Designing a minibinder against a Thermotogota molybdopterin oxidoreductase

The target was a molybdopterin oxidoreductase from the bacterial group Thermotogota, possibly just one domain of the protein.

Target sequence: MNRIVCVQCPVGCKIKFELVDGKLTKIEGNKCPRGLDYLKDELADPKRIIPTSVRVIDGEYELVSVKTSKPISKKYIPQLMEILKKIKINAPVKVGDVVLKNFMNTNVDIIATRSVSKRDVPK

The site combined strands, a helix and nearby loops, and the binder was a helical miniprotein of 69 residues.

Starting binder: GEYEYEYYMGKFYRAKTKAEKAKALDKIIEDMKKYKLFSEEVEKKLKELYDKGDYITLDLLVYFVMIMQ

The binder's fourth helix lay across the target's Pro51 to Arg55 strand and its helical Ile77, Met81 and Lys85, while the first helix met target Tyr61, Leu63 and Ser65. Each round made swaps in the baseline, the best design up to that point. All structures and outcomes here came from computer prediction, and real binding may differ.

1. The first round tried I56T + L60A in the fourth helix. Binder Ile56 had touched target Ser53, Val54 and Lys85 and hydrogen-bonded through its backbone to Thr52, while binder Leu60 met Thr52, Ile77 and Met81. The variant ranked far lower, and no reliable complex emerged. The swaps probably removed too much nonpolar bulk from the groove between the target's strand and helix.

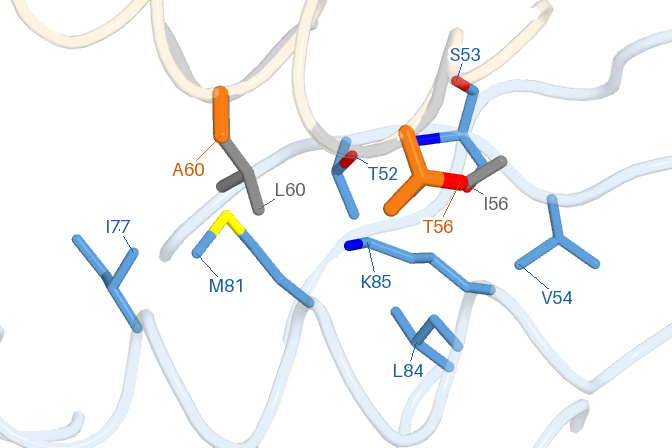
I56T + L60A overlaid on the earlier pose near target Thr52, Ile77 and Met81, with old side chains gray, new ones orange and target residues blue. The close-ups each come from a single predicted structure, whose polar contacts are dashed; a bond that most other predictions lack is treated as absent in the text.

2. L60F + M68F changed the same leucine and a methionine near the binder's end that had touched target Lys74. Predicted binding improved, making this the baseline. Phe60 met target Ile50, Ile77 and Met81, and Phe68 lay against Arg48. The ring at 60 plausibly filled the hydrophobic patch better, though the swaps shared the credit.

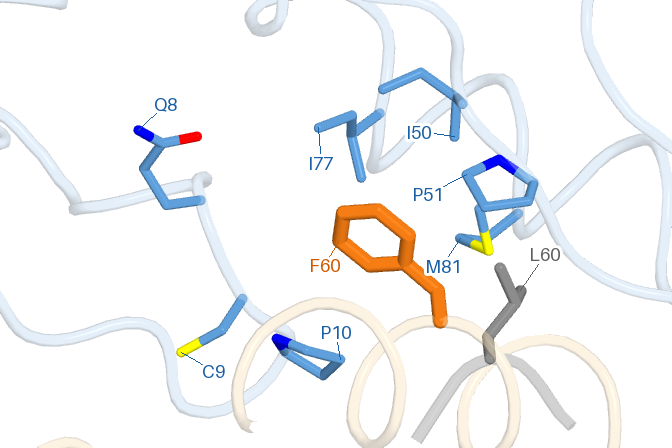
L60F beside target Ile50, Ile77 and Met81.

3. In Y5F + K16L, binder Tyr5 had only grazed target Pro51 and Thr52, while Lys16 formed a salt bridge with target Glu60 and rested on Tyr61. This pair ranked far lower. Its placement was uncertain, and losing the lysine's charge, the tyrosine's hydroxyl or both could have been responsible.

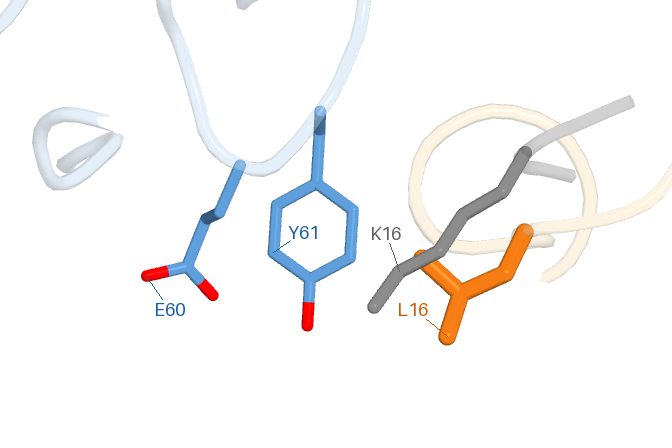
K16L near target Glu60 and Tyr61.

4. Next came I56T + Y63F. Binder Ile56 by now also reached target Met81 and Leu84, and Tyr63 lay on Pro51. The design ranked higher and became the baseline. Thr56 kept the backbone bond to target Thr52 and contact with Met81, Leu84 and Lys85, and added a hydrogen bond to the Ser53 backbone; Phe63 stayed on Pro51. Threonine, with both a methyl and a hydroxyl, seemed suited to sitting between nonpolar side chains and a strand edge. Its presence here cast suspicion on L60A in round 1.

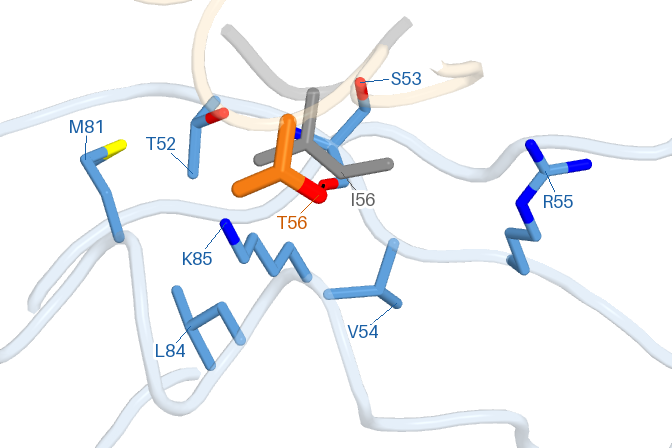
I56T among target Thr52, Ser53, Met81, Leu84 and Lys85.

5. K21R + D59Q altered binder Lys21, which touched target Glu62, and Asp59, which lay against Thr52 and hydrogen-bonded to both the backbone and side chain of Ser53. The variant was predicted to bind much worse. Although Arg21 formed a salt bridge with Glu62, Gln59 lost the bond to the Ser53 backbone, and binder Tyr5 and Tyr13 lost contacts too. The short aspartate probably held the helix against the strand in a way glutamine could not.

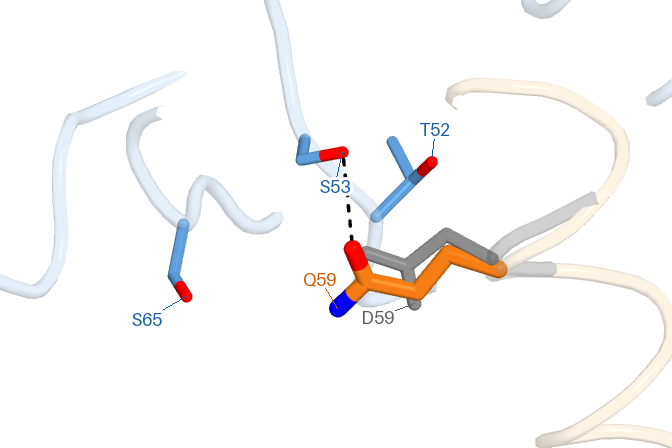
D59Q with target Thr52, Ser53 and Ser65.

6. R14F + F60T replaced binder Arg14, which rested on target Tyr61 near the like-charged Arg114, and Phe60, which touched Pro10, Ile50, Ile77 and Met81. The ranking fell steeply, and the binder could not be placed with confidence. Like alanine, threonine was probably too small for position 60, although R14F may have contributed.

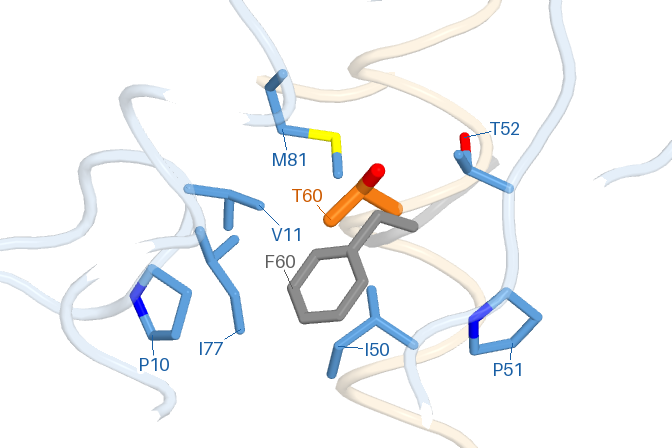
F60T superimposed on the earlier pose near target Ile50, Ile77 and Met81.

7. For E41W + F68E, binder Glu41 in the third helix had no consistent target partner, and Phe68 touched target Arg48 and Lys74. The ranking was essentially unchanged, so the baseline stayed. Trp41 found no partner either, while Glu68 formed a salt bridge with Arg48. Position 68 apparently did not need a ring.

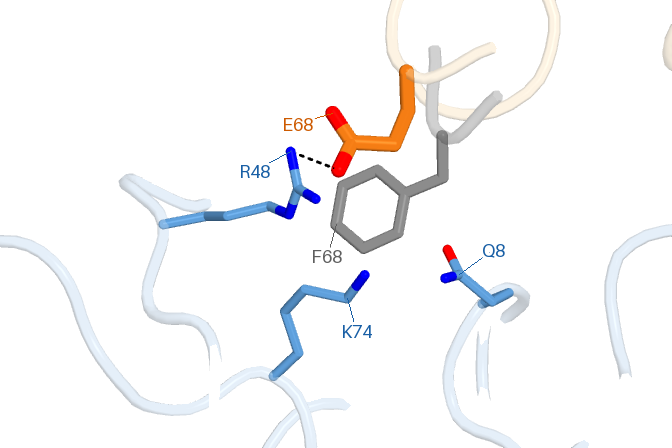
F68E near target Arg48 and Lys74.

8. F64L + F68R removed that ring again, along with binder Phe64, which had touched target Pro10 and Tyr38. This design was predicted to bind better and took over as the baseline. Neither new residue kept a steady contact, but binder Lys16 regained its salt bridge with target Glu60 and Phe63 reached Arg48. The binder may have settled better without the rings; the local contacts did not explain the gain.

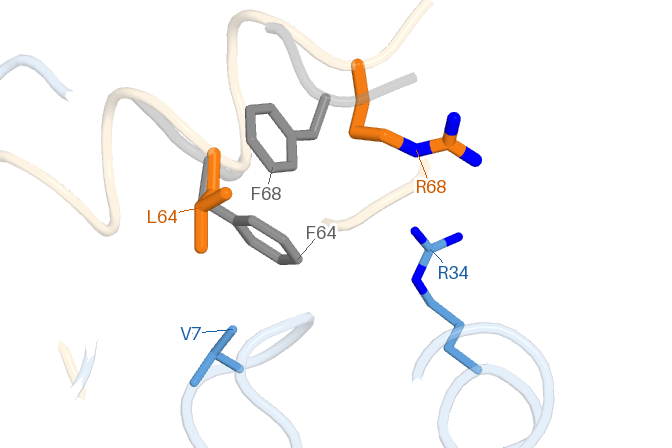
F64L + F68R near target Val7 and Arg34, with the old binder overlaid on the new pose.

9. K16A + T57Q changed the binder lysine that met target Glu60 and Tyr61, and a fourth-helix threonine that only brushed Met81 and Lys85. The result ranked far below the baseline. Ala16 lost both partners, Gln57 touched Met81, and binder Arg68 came near the like-charged target Arg48. The missing salt bridge likely accounted for some of the drop.

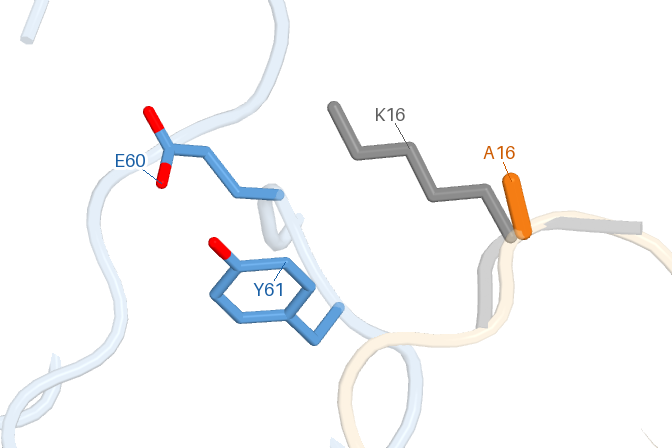
K16A beside target Glu60 and Tyr61.

10. In Y13F + F60L, binder Tyr13 had met target Ser53, Leu63 and Ser65, and Phe60 had covered Ile50, Ile77 and Met81. Predicted binding was much worse. The binder shifted: Phe13 moved to target Pro51, Leu60 left Ile50, and binder Tyr5, Phe12 and Arg14 lost their usual partners. Since Leu60 had supported the original pose, the tyrosine's hydroxyl, well suited to neighboring serines, may have helped to position the first helix.

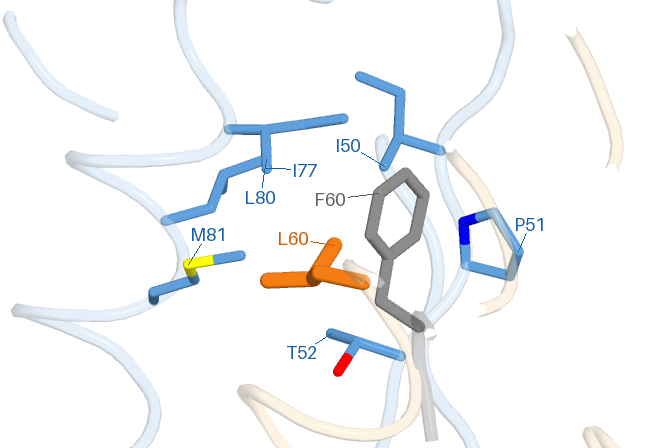
F60L among target Ile50, Thr52, Ile77, Leu80 and Met81.

11. Y55E + F63Y exchanged binder Tyr55, which lay against target Arg55 and Leu63, and binder Phe63, which touched Arg48 and Pro51. The pair ranked far lower and gave no dependable pose. Earlier designs had accommodated Tyr63, making Y55E the likelier cause. Glutamate could complement the arginine's charge but would cover the leucine poorly.

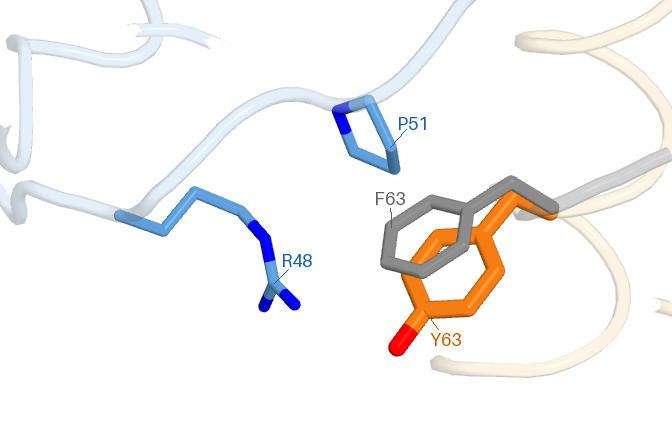
F63Y laid onto the earlier pose near target Arg48 and Pro51.

12. L37F + E41F put rings at a binder loop position and a third-helix position, neither in regular contact with the target. This variant ranked lower. Phe37 reached target Arg34 and Phe41 reached Val11. These contacts did not explain the decline, but showed that touching more of the target need not improve a design.

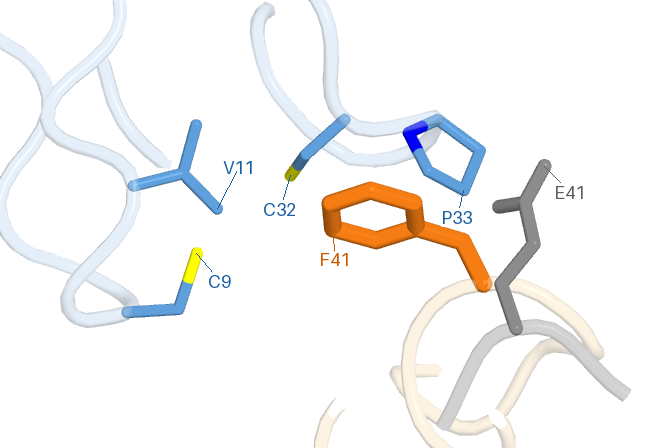
E41F near target Cys9, Val11, Cys32 and Pro33.

13. K45E + F63I changed binder Lys45, a third-helix residue without a steady partner, and Phe63, the ring against target Arg48 and Pro51. The design dropped far down the ranking, with no trustworthy complex. A flat ring may have suited the proline better than branched isoleucine did, though the charge reversal could also have mattered.

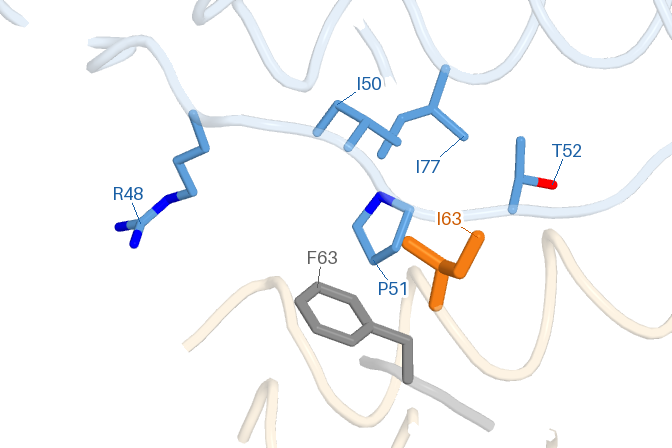
F63I near target Arg48, Ile50 and Pro51.

14. With L37Q + D54G, binder Leu37 had no regular target contact, whereas Asp54, just before the fourth helix, formed a salt bridge with target Lys85. The variant was predicted to bind far worse, and its pose was unresolved. Glycine removed the charge and may have loosened the start of the helix; losing Leu37 might also have disturbed the binder's fold.

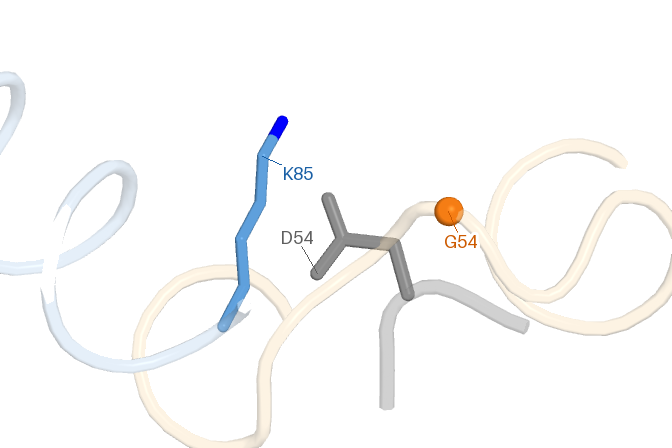
D54G overlaid on the earlier pose beside target Lys85.

15. F60W + L64A enlarged the binder ring facing target Ile50, Ile77 and Met81 and shortened Leu64, which had no lasting target contact. It ranked much lower. Trp60 kept those partners and added Pro51, Ala64 made no steady contact, and binder Lys16 lost its salt bridge with target Glu60. Tryptophan may have been too bulky, or Leu64 may have supported the binder itself.

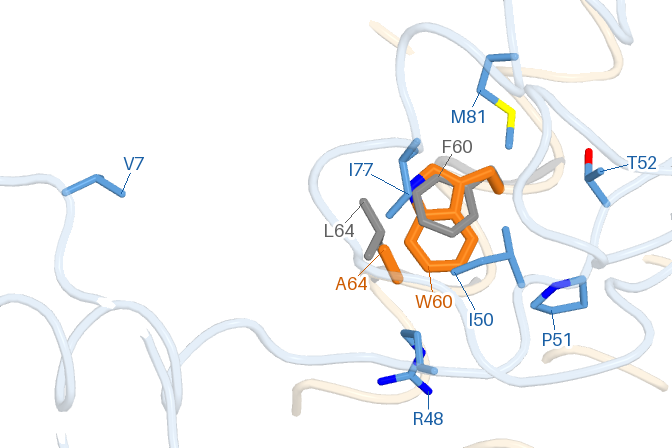
F60W + L64A near target Ile50, Pro51, Ile77 and Met81.

16. Y5F + E41T altered binder Tyr5, which rested on target Pro51, and the unpartnered Glu41. Predicted binding worsened sharply. Neither new residue held a target contact, and binder Lys16 came away from target Tyr61. With round 3, this suggested a role for the Tyr5 hydroxyl, although no hydrogen bond to the target explained it.

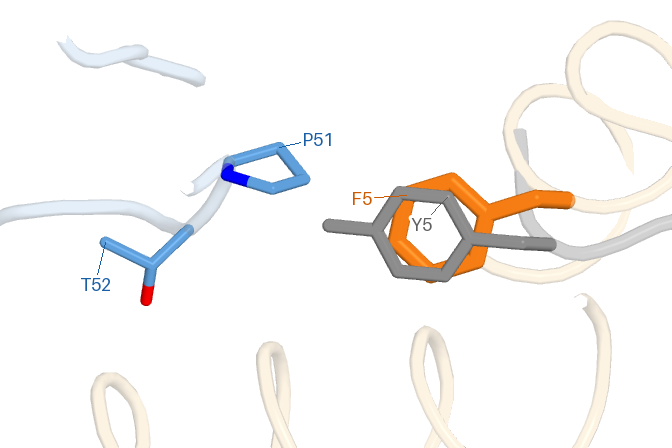
Y5F near target Pro51 and Thr52.

17. F12L + D59K replaced binder Phe12, which touched target Leu63, and Asp59, the hydrogen-bond partner of target Ser53. The pair ranked far lower and could not be docked convincingly. Long, positive lysine could not accept hydrogen bonds as aspartate did, a likely cause in line with round 5, though F12L also removed a ring.

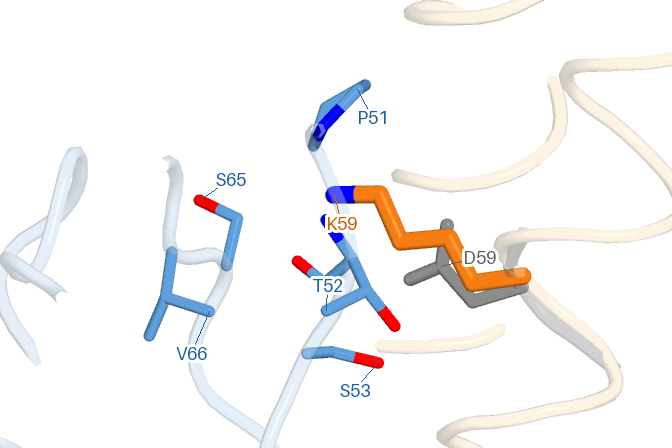
D59K superimposed on the earlier pose near target Thr52, Ser53 and Ser65.

18. K16A + F60Y revisited the binder lysine at target Glu60 and Tyr61 and the ring at Ile50, Ile77 and Met81. The variant was predicted to bind worse. Tyr60 kept the ring's contacts, but Ala16 had none, binder Tyr5 left target Pro51, and binder Arg68 pressed against the like-charged Arg48. The lost salt bridge or a hydroxyl in a nonpolar patch could explain this. The milder decline than in round 9 hinted that T57Q had done harm there.

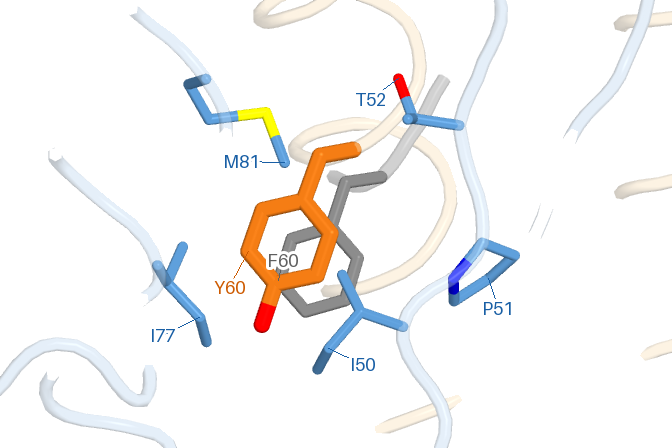
F60Y among target Ile50, Ile77 and Met81.

19. G53A + L58N changed binder Gly53, whose backbone hydrogen-bonded to target Arg55, and Leu58, a fourth-helix residue with no steady target contact. This design ranked far lower, with no credible pose. The loop may have needed a backbone shape that favored glycine, or asparagine may have destabilized the helix.

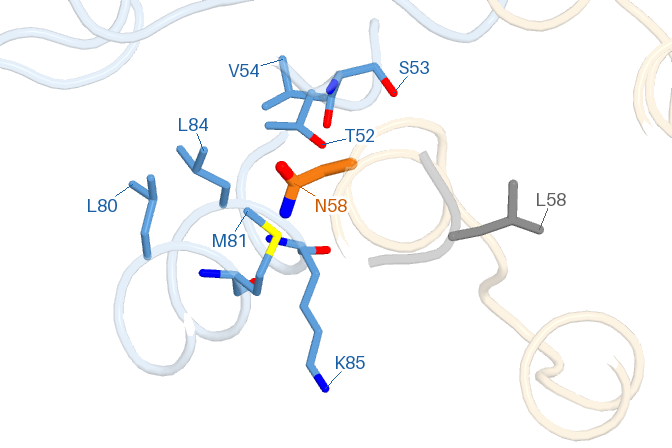
L58N laid onto the earlier pose near target Thr52, Ser53, Val54 and Met81.

The best design overall was the baseline from round 8, carrying I56T + L60F + Y63F + F64L + M68R relative to the start. It ranked far higher than the starting binder, and its interface was predicted with confidence.

Final binder: GEYEYEYYMGKFYRAKTKAEKAKALDKIIEDMKKYKLFSEEVEKKLKELYDKGDYTTLDFLVFLVMIRQ

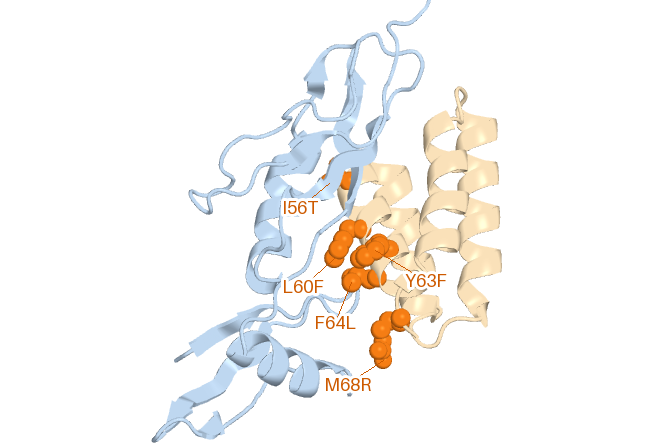
The whole final complex, with the target pale blue, the binder pale orange and side chains that differ from the start as orange spheres.

Because swaps came in pairs, each preference remained an inference. The predictions favored an interface built on the binder's fourth helix: phenylalanine at 60 for target Ile50, Ile77 and Met81, threonine at 56 and aspartate at 59 to hydrogen-bond with the Thr52 and Ser53 stretch, and an aromatic ring at 63 over Pro51. Around this center, they favored keeping binder Tyr5 at target Pro51; Phe12, Tyr13 and Tyr55 around target Leu63; Gly53 at target Arg55; and the charge pairs of binder Asp54 with target Lys85 and binder Lys16 with target Glu60. Binder positions 64 and 68 did not need to touch the target. The predictions argued against smaller or larger residues at binder position 60, longer ones at 59, removing the hydroxyls at 5 and 13, breaking the charge pairs, and adding rings at 37 and 41 merely to gain contact.